Client: What is the target, and where is the site?

Consultant: It is a polymerase nucleotidyl transferase domain-containing protein from unclassified Thermoplasmatales, possibly just one domain of it. The site is a largely aromatic, helical surface with a neighbouring strand and loops. All structures and outcomes here are computed, and none comes from an experiment.

Client: The target sequence is: MDIFLENDLKRLRYLKNYEKVAESVKAICLKHDSKARVILFGSVLRGNWTGDSDIDLLVILQAPAAKDRITVDVWRKIEAPVEIHFSSEEMFKNWYMKFLDVYSEI

The starting nanobody, numbered sequentially along its chain, is: QVQLQESGGGLVQPGGSLRLSCAASGSTSGIFAMGWYRQVPGKERELVATIDYQGLAYFADSARGRFTISRGNAKNTVYLQMNNLKPEDTAVYYCWSVDFSNLSPYTWGQGTQVTVSS

In silico complex, binder last:
């Protein structure tokens, strides 16, 4: 119980500090694609998140080859409950901008 | 190029559940997203749900919280789980897919009837 409670409290702290988590993810992304953009969306931005929520990030890449390296680095370095999705500039404009109701670029 | 086949429609009572399936065949490797629209006779098709190749799903307000969308093996099949069905969910449900590398990027299935009635 105490270990589960500690993990839940840690998770909640990350969710309350989602902007700082997103900035850390962006720093990782920029190491592999200097023009990467990071878009925060989802429940943490809308304010209707729960303890089971993730910090949802859309990473817009100019260099698609960076995807796998970013994924590995985020897994290794980011403890927070993030969910990473990748996009090109074209797919952001043609698809994600249509469907993301509330988003913020980091 | 892409052929879509829906299944799982039928008659169900209010409050019940149905699971729709859509199988894609043909040139499927470039499919960016798949999803479901529905159409009541005399009205335009309306979005129900989509899921992209990475698993990110979107729902119309009318479906949010009651429906879920998922991908199956090899990501050529999409499922729509519809719970707590209401009479206003009665419609023909169309699977659709999009591949932006194609000149004609959207493909539609033939549709499957869902009827919610006591």
């Amino acid at each position: 119980m105490d270990i589960f409670l500690e993990n839940d409290l840690k998770r909640l702290r990350y969710l309350k500090n989602y902007e700082k988590v997103a900035e850390s993810v962006k720093a990782i992304c920029l190491k592999h694609d200097s023009k990467a953009r990071v878009i925060l969306f989802g429940s943490v931005l809308r304010g209707n998140w729960t303890g089971d929520s993730d910090i949802d990030l859309l990473v817009i890449l100019q260099a698609p080859a960076a995807k796998d390296r970013i994924t590995v680095d985020v897994w290794r370095k980011i403890e927070a409950p993030v969910e990473i999705h990748f996009s090109s500039e074209e797919m952001f404009k043609n698809w994600y901008m249509k469907f993301l109701d509330v988003y913020s670029e980091i | 190029q892409v052929q879509l086949q829906e299944s799982g429609g039928g008659l169900v009572q209010p409050g019940g559940s149905l699971r729709l399936s859509c199988a894609a065949s043909g040139s499927t490797s470039g499919i960016f997203a798949m999803g479901w629209y529905r159409q009541v006779p005399g009205k335009e098709r309306e979005l129900v749900a989509t899921i992209d190749y990475q698993g990110l799903a979107y729902f119309a307000d009318s479906a949010r919280g009651r429906f879920t969308i998922s991908r199956g093996n090899a990501k050529n099949t999409v499922y729509l789980q519809m719970n707590n069905l209401k009479p206003e969910d009665t419609a023909v449900y169309y699977c659709w897919s999009v591949d932006f590398s194609n000149l004609s990027p959207y493909t539609w299935g033939q549709g499957t009837q869902v009827t919610v009635s006591s």

The first round is W96F. The binder's Trp96, in CDR3, rests against the target's Trp95. What happens?

Consultant: The substitution is predicted to be tolerated, with no real gain, and is not kept. Phenylalanine still meets the target's Trp95, so the smaller ring seems sufficient.

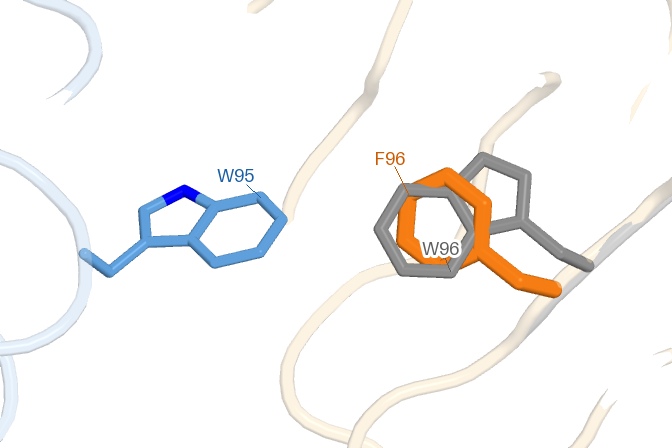
W96F beside the target's Trp95, with the old side chain gray, the new one orange and target residues blue. Throughout, dashed lines are the polar contacts of just the one model drawn; the description keeps to bonds found in a majority of the models.

Client: Next come A33G, Y58L and W96F together. The binder's Ala33 in CDR1 and Trp96 touch the target's Trp95, while its Tyr58 in CDR2 touches the target's Phe99.

Consultant: The combination is predicted to stabilize the complex greatly, and becomes the best design so far. Gly33 only grazes the target's Trp95, Leu58 reaches its Phe99 and Leu100, and Phe96 meets both Trp95 and Phe99. In the framework, Tyr37 gains the target's Phe99, Arg64 meets its Arg46, and Asp61 nears its like-charged Asp101. Smaller side chains may allow closer seating, but this round cannot divide the credit.

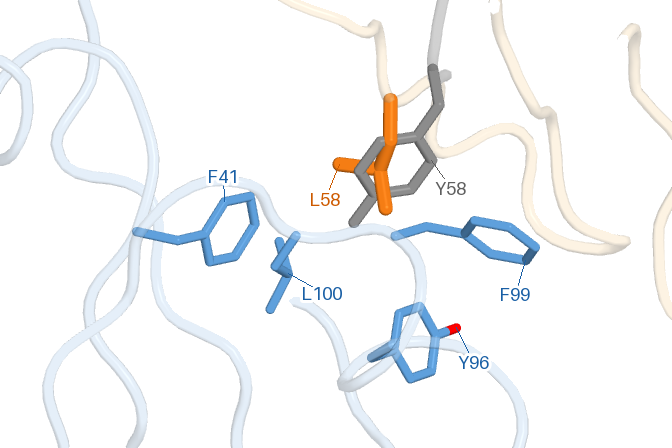
Y58L with the target's Phe41, Tyr96, Phe99 and Leu100.

Client: From that design, what about Y53A, Q54L and L58Y? In CDR2, Tyr53 touches the target's Met91, Gln54 hydrogen-bonds to its Tyr96 and Phe86 backbone, and Leu58 covers its Phe99 and Leu100.

Consultant: Together they are predicted to be severely damaging, and no reliable binding arrangement emerges. Leucine cannot make glutamine's side-chain hydrogen bonds, which may matter, though any of the substitutions could contribute.

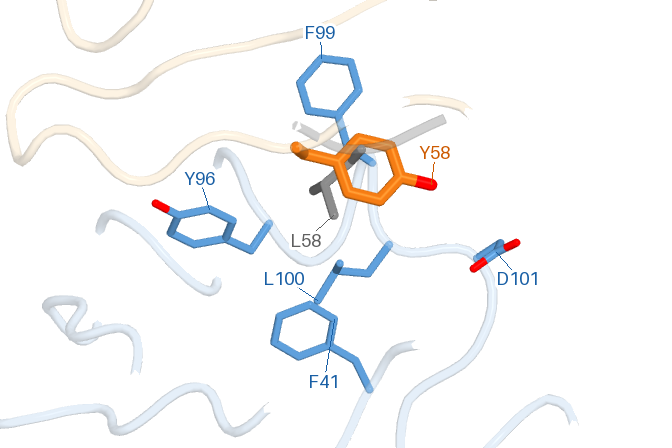
L58Y with the target's Phe41, Tyr96, Phe99, Leu100 and Asp101.

Client: And F32W? The binder's Phe32, in CDR1, lies against the target's Met91, Trp95 and Tyr96.

Consultant: It is predicted to destabilize the complex sharply. Tryptophan touches the same residues, so the contacts don't explain the drop; perhaps the larger ring fits less comfortably.

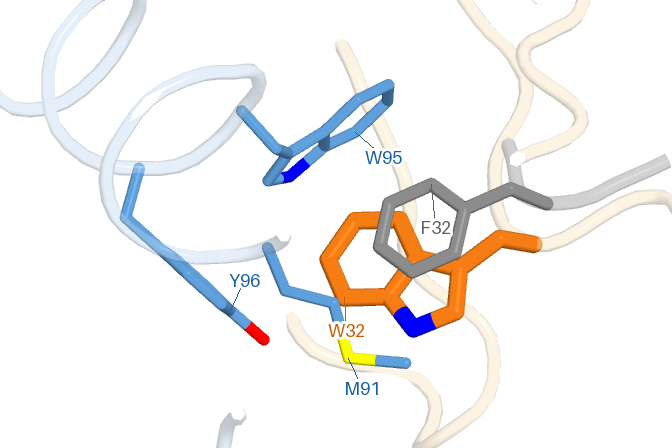
F32W among the target's Met91, Trp95 and Tyr96.

Client: Y106L replaces a CDR3 tyrosine that touches the target's Phe99.

Consultant: Leucine is predicted to be tolerated, without improving matters, so tyrosine stays. Leu106 has no lasting contact with the target, suggesting that this particular contact is dispensable.

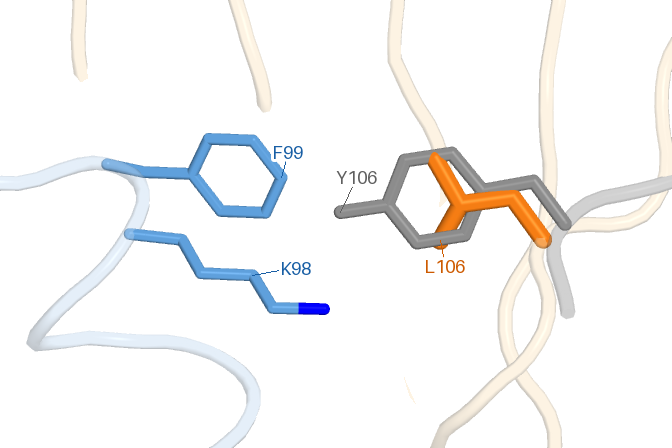
Y106L near the target's Lys98 and Phe99.

Client: What about F96W, N102D and Y106F, all in CDR3? Phe96 touches the target's Trp95 and Phe99, Asn102 has no consistent partner, and Tyr106 touches the target's Phe99.

Consultant: The set is predicted to be heavily damaging. The binder's Trp96 keeps the same partners and Asp102 finds none, but Phe106 only brushes the target's Phe99 and Tyr37 loses it. Looser packing around that ring may be responsible, with no single substitution clearly at fault.

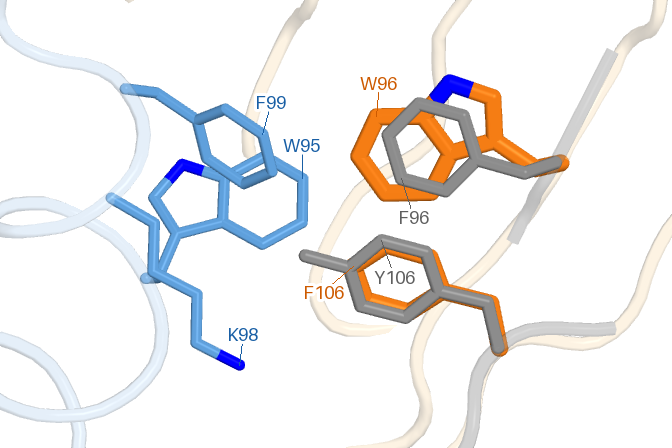
F96W and Y106F with the target's Trp95, Lys98 and Phe99.

Client: And Y106F alone, changing that same neighbour of the target's Phe99?

Consultant: This is predicted to destabilize the complex greatly, leaving its arrangement uncertain. Only a hydroxyl is removed, yet leucine lacks one too and is tolerated. The contacts offer no explanation.

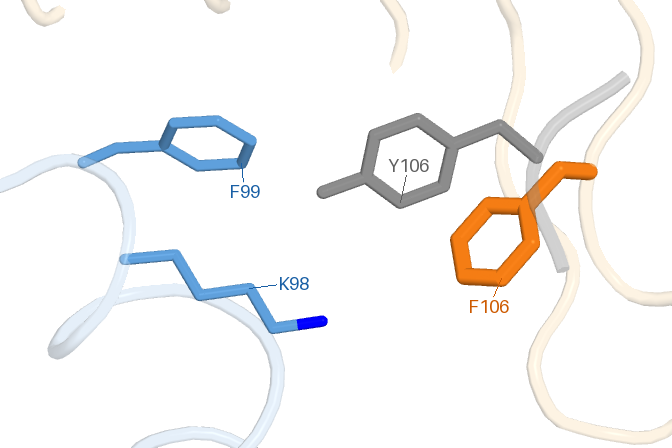
Y106F laid onto the earlier design's pose, near the target's Lys98 and Phe99.

Client: The next round is D52P. The binder's Asp52, in CDR2, touches the target's Trp95 and hydrogen-bonds to its Tyr96.

Consultant: Proline is predicted to be very damaging, and the binder finds no convincing placement. It cannot supply that side-chain hydrogen bond, and its rigid ring may distort the loop.

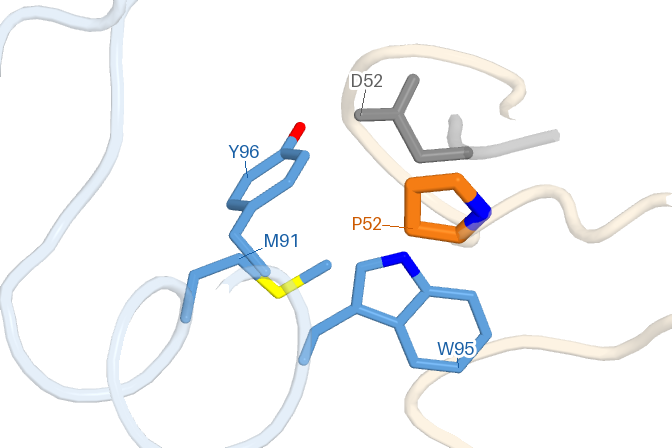
D52P with the target's Met91, Trp95 and Tyr96.

Client: How does G33S fare? The binder's Gly33 only skims the target's Trp95.

Consultant: It is predicted to destabilize the complex severely. The binder shifts, Ser33 meets the target's Met91, and the binder's Tyr37, Thr50 and Phe96 all lose the target's Phe99. Even a small side chain may obstruct close seating.

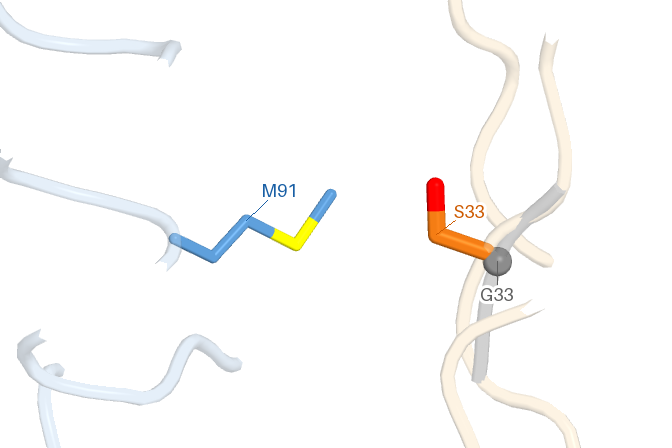
G33S beside the target's Met91, with the old binder laid onto the new pose.

Client: Now T50D, L56I and V98T. In CDR2, Thr50 touches the target's Trp95 and Phe99, and Leu56 its Phe41, His85 and Tyr96. In CDR3, Val98 touches its Trp95.

Consultant: These are predicted to be highly damaging, with no trustworthy arrangement. Burying aspartate's charge against aromatic rings is a plausible cause, although the effects cannot be separated.

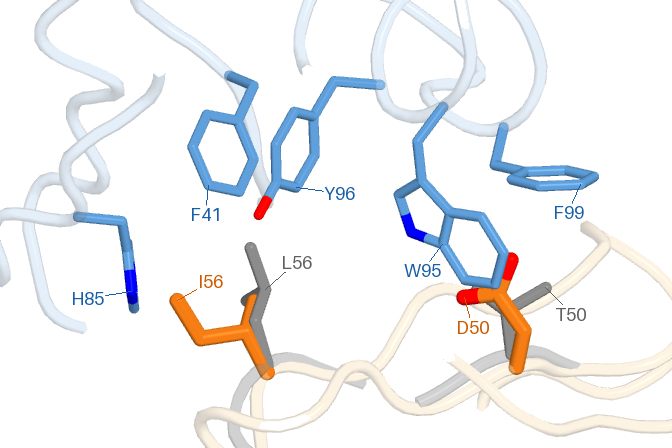
L56I and T50D laid onto the earlier design's pose, with the target's Phe41, His85, Trp95, Tyr96 and Phe99.

Client: What of D52E, V98N and L103P? The binder's Asp52 hydrogen-bonds to the target's Tyr96 and, like Val98, touches its Trp95. Leu103, in CDR3, touches its Asn94.

Consultant: The trio is predicted to destabilize the complex greatly, and the binder moves. Glu52 hydrogen-bonds to the target's His85 and Phe86 backbone and touches its Tyr96. Asn98 hydrogen-bonds to the target's Ser88 and touches its Met91, while Pro103 has no stable partner. The binder's Gln54 loses its bond to the target's Tyr96, and Arg64 leaves the target's Arg46. The new bonds apparently cannot make up for the original fit.

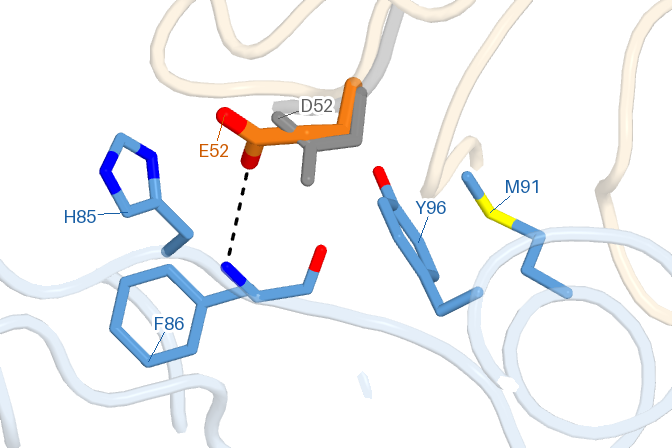
D52E with the target's His85, Phe86, Met91 and Tyr96, with the old binder laid onto the new pose.

Client: F96Y adds a hydroxyl to the binder ring that meets the target's Trp95 and Phe99.

Consultant: That is predicted to be strongly damaging. The new tyrosine hardly reaches either ring, and the binder's Tyr37 loses the target's Phe99. The hydroxyl may be hard to accommodate in this nonpolar cluster.

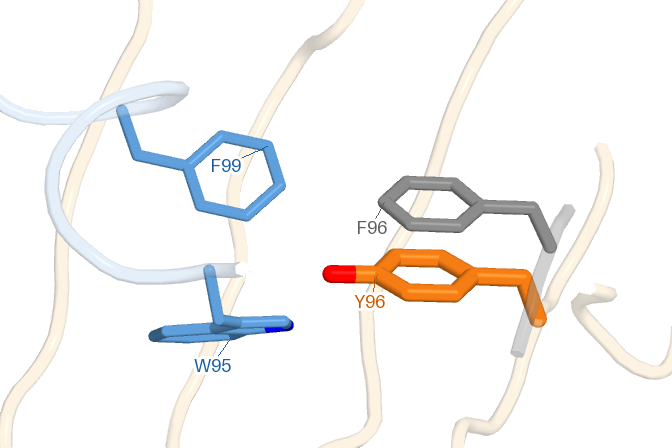
F96Y with the target's Trp95 and Phe99.

Client: Next are M34F, T50D and L56E. Met34, in CDR1, grazes the target's Trp95; Thr50 touches its Trp95 and Phe99; Leu56 touches its Phe41, His85 and Tyr96.

Consultant: The result is predicted to be severely damaging, with no dependable placement. The acids may suit this aromatic surface poorly, and Phe34 could also disturb the nanobody's core.

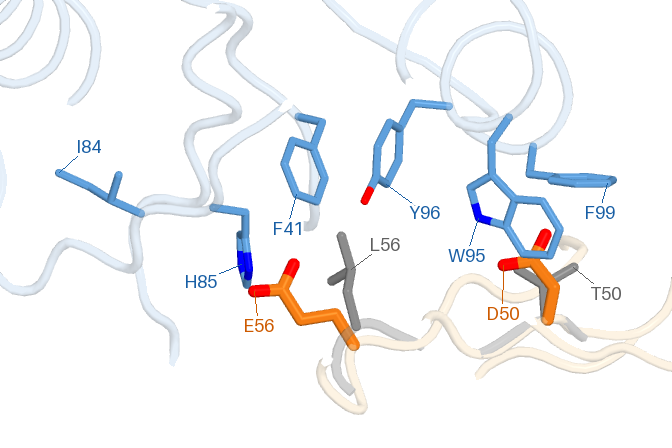
T50D and L56E laid onto the earlier design's pose, with the target's Phe41, Ile84, His85, Trp95, Tyr96 and Phe99.

Client: And T50K alone, where the threonine meets the target's Trp95 and Phe99?

Consultant: Lysine is predicted to destabilize the complex greatly, and no clear arrangement remains. Both aspartate-containing variants also fare badly, so this spot probably favors a compact, uncharged side chain.

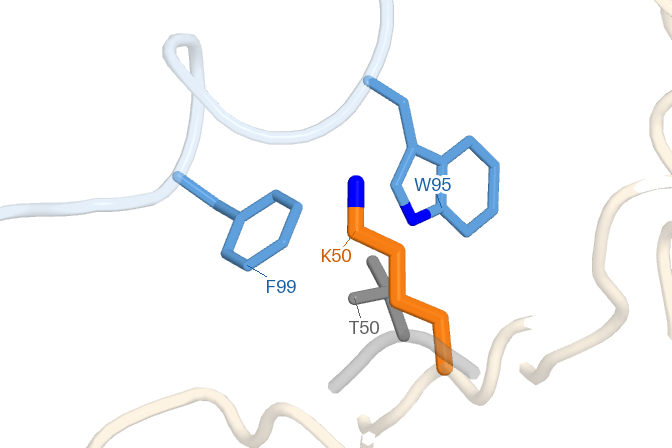
T50K with the target's Trp95 and Phe99.

Client: What does L56D do? The leucine lies against the target's Phe41, His85 and Tyr96.

Consultant: It is predicted to be very damaging, leaving the binder's position unresolved. Aspartate likely gives up hydrophobic contact while being costly to strip of water.

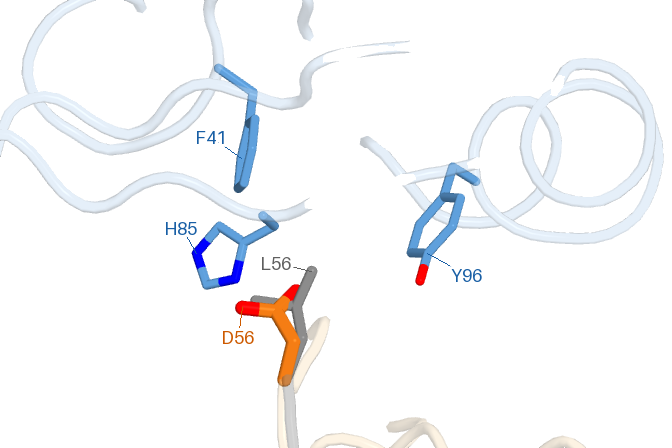
L56D laid onto the earlier design's pose, with the target's Phe41, His85 and Tyr96.

Client: G33A restores the starting alanine, where glycine just brushes the target's Trp95.

Consultant: The reversal is predicted to destabilize the complex sharply. Ala33 contacts the target's Trp95, but the binder's Tyr37, Thr50 and Phe96 lose its Phe99, as with serine. The methyl may prop the surfaces apart, suggesting that glycine matters to the second round's gain.

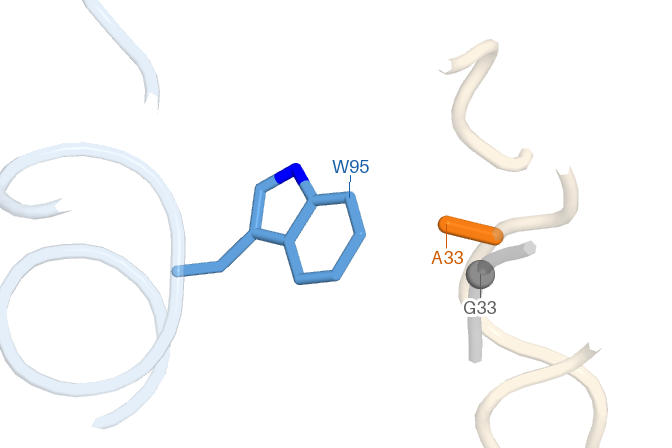
G33A beside the target's Trp95.

Client: Then V98S, where the binder's valine rests against the target's Trp95?

Consultant: Serine is predicted to be advantageous, and this clear gain is carried forward as the best design so far. Ser98 still touches the target's Trp95, so the contacts don't reveal why. Its smaller size may ease crowding; the bulkier threonine and asparagine appear only alongside other substitutions.

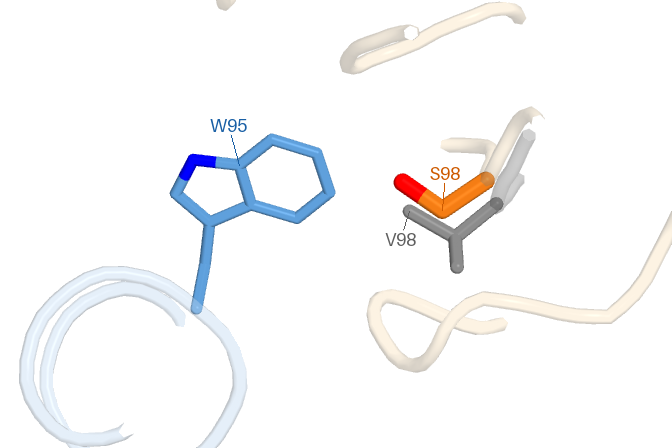
V98S beside the target's Trp95.

Client: On that design, what about G33E, again at the glycine skimming the target's Trp95?

Consultant: Glutamate is predicted to be severely damaging, with no credible placement. Space that seems too tight for alanine or serine is unlikely to take a long, charged side chain.

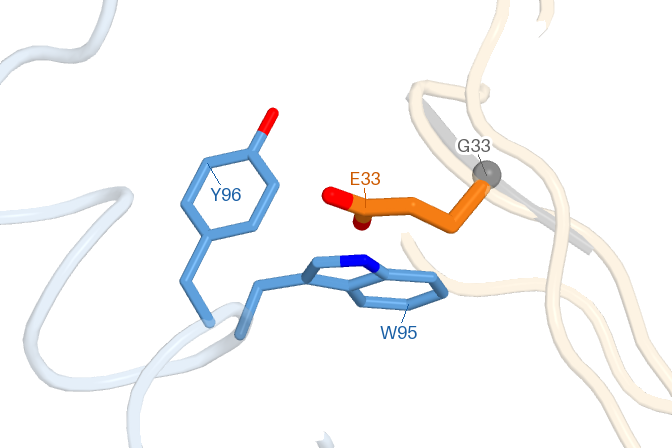
G33E laid onto the earlier design's pose, near the target's Trp95 and Tyr96.

Client: And D99G? The binder's Asp99, in CDR3, has no regular contact with the target.

Consultant: It is predicted to be tolerated, making little difference, and is not kept. Glycine has no steady partner either, so the position probably contributes little to the interface.

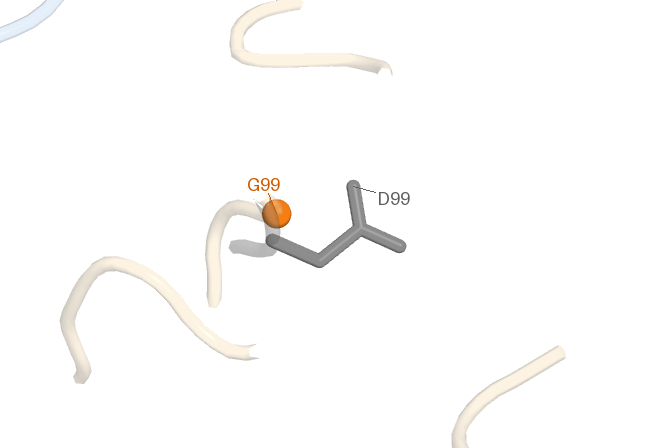
D99G, with no target residue close enough to be drawn.

Client: Which design is best overall?

Consultant: The one carrying A33G, Y58L, W96F and V98S. It is predicted to be far better than the start, with a confidently modelled interface.

Its sequence is: QVQLQESGGGLVQPGGSLRLSCAASGSTSGIFGMGWYRQVPGKERELVATIDYQGLALFADSARGRFTISRGNAKNTVYLQMNNLKPEDTAVYYCFSSDFSNLSPYTWGQGTQVTVSS

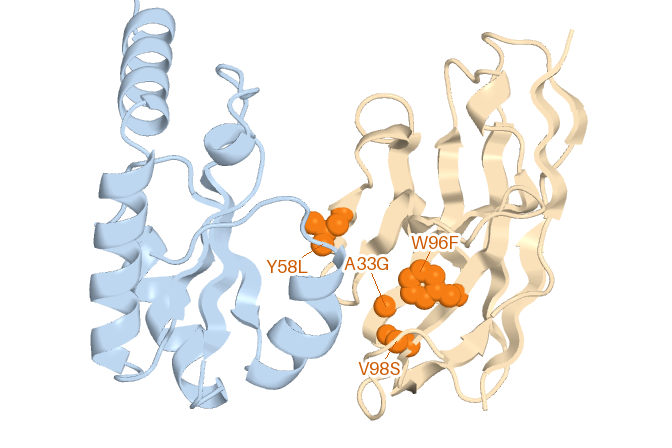
The whole final complex, with the target pale blue, the binder pale orange and side chains that differ from the start as orange spheres.

Client: What does this target want from a binder?

Consultant: The predictions favor a close, uncharged fit around the target's Trp95 and Phe99. On the binder, that means glycine at 33, compact Thr50 and Ser98, and phenylalanine at 32 and 96. The binder's Tyr37, Leu47 and Leu58 help enclose the target's Phe99, while its hydrophobic Leu56 covers the target's Phe41, His85 and Tyr96.

The favored design also keeps the binder's Asp52 and Gln54 hydrogen-bonded to the target's Tyr96, with Gln54 reaching the target's Phe86 backbone. At the edges, the binder's Phe100 and Leu103 meet the target's Met91, and its Arg64 forms a salt bridge with the target's Asp101.

In the binder, the predictions argue against adding a side chain at 33, charge at 50 or 56, proline at 52, tryptophan at 32, tyrosine at 96 and, for unclear reasons, phenylalanine at 106. Above all, they favor leaving room beside the target's Trp95 while keeping its Phe99 enclosed.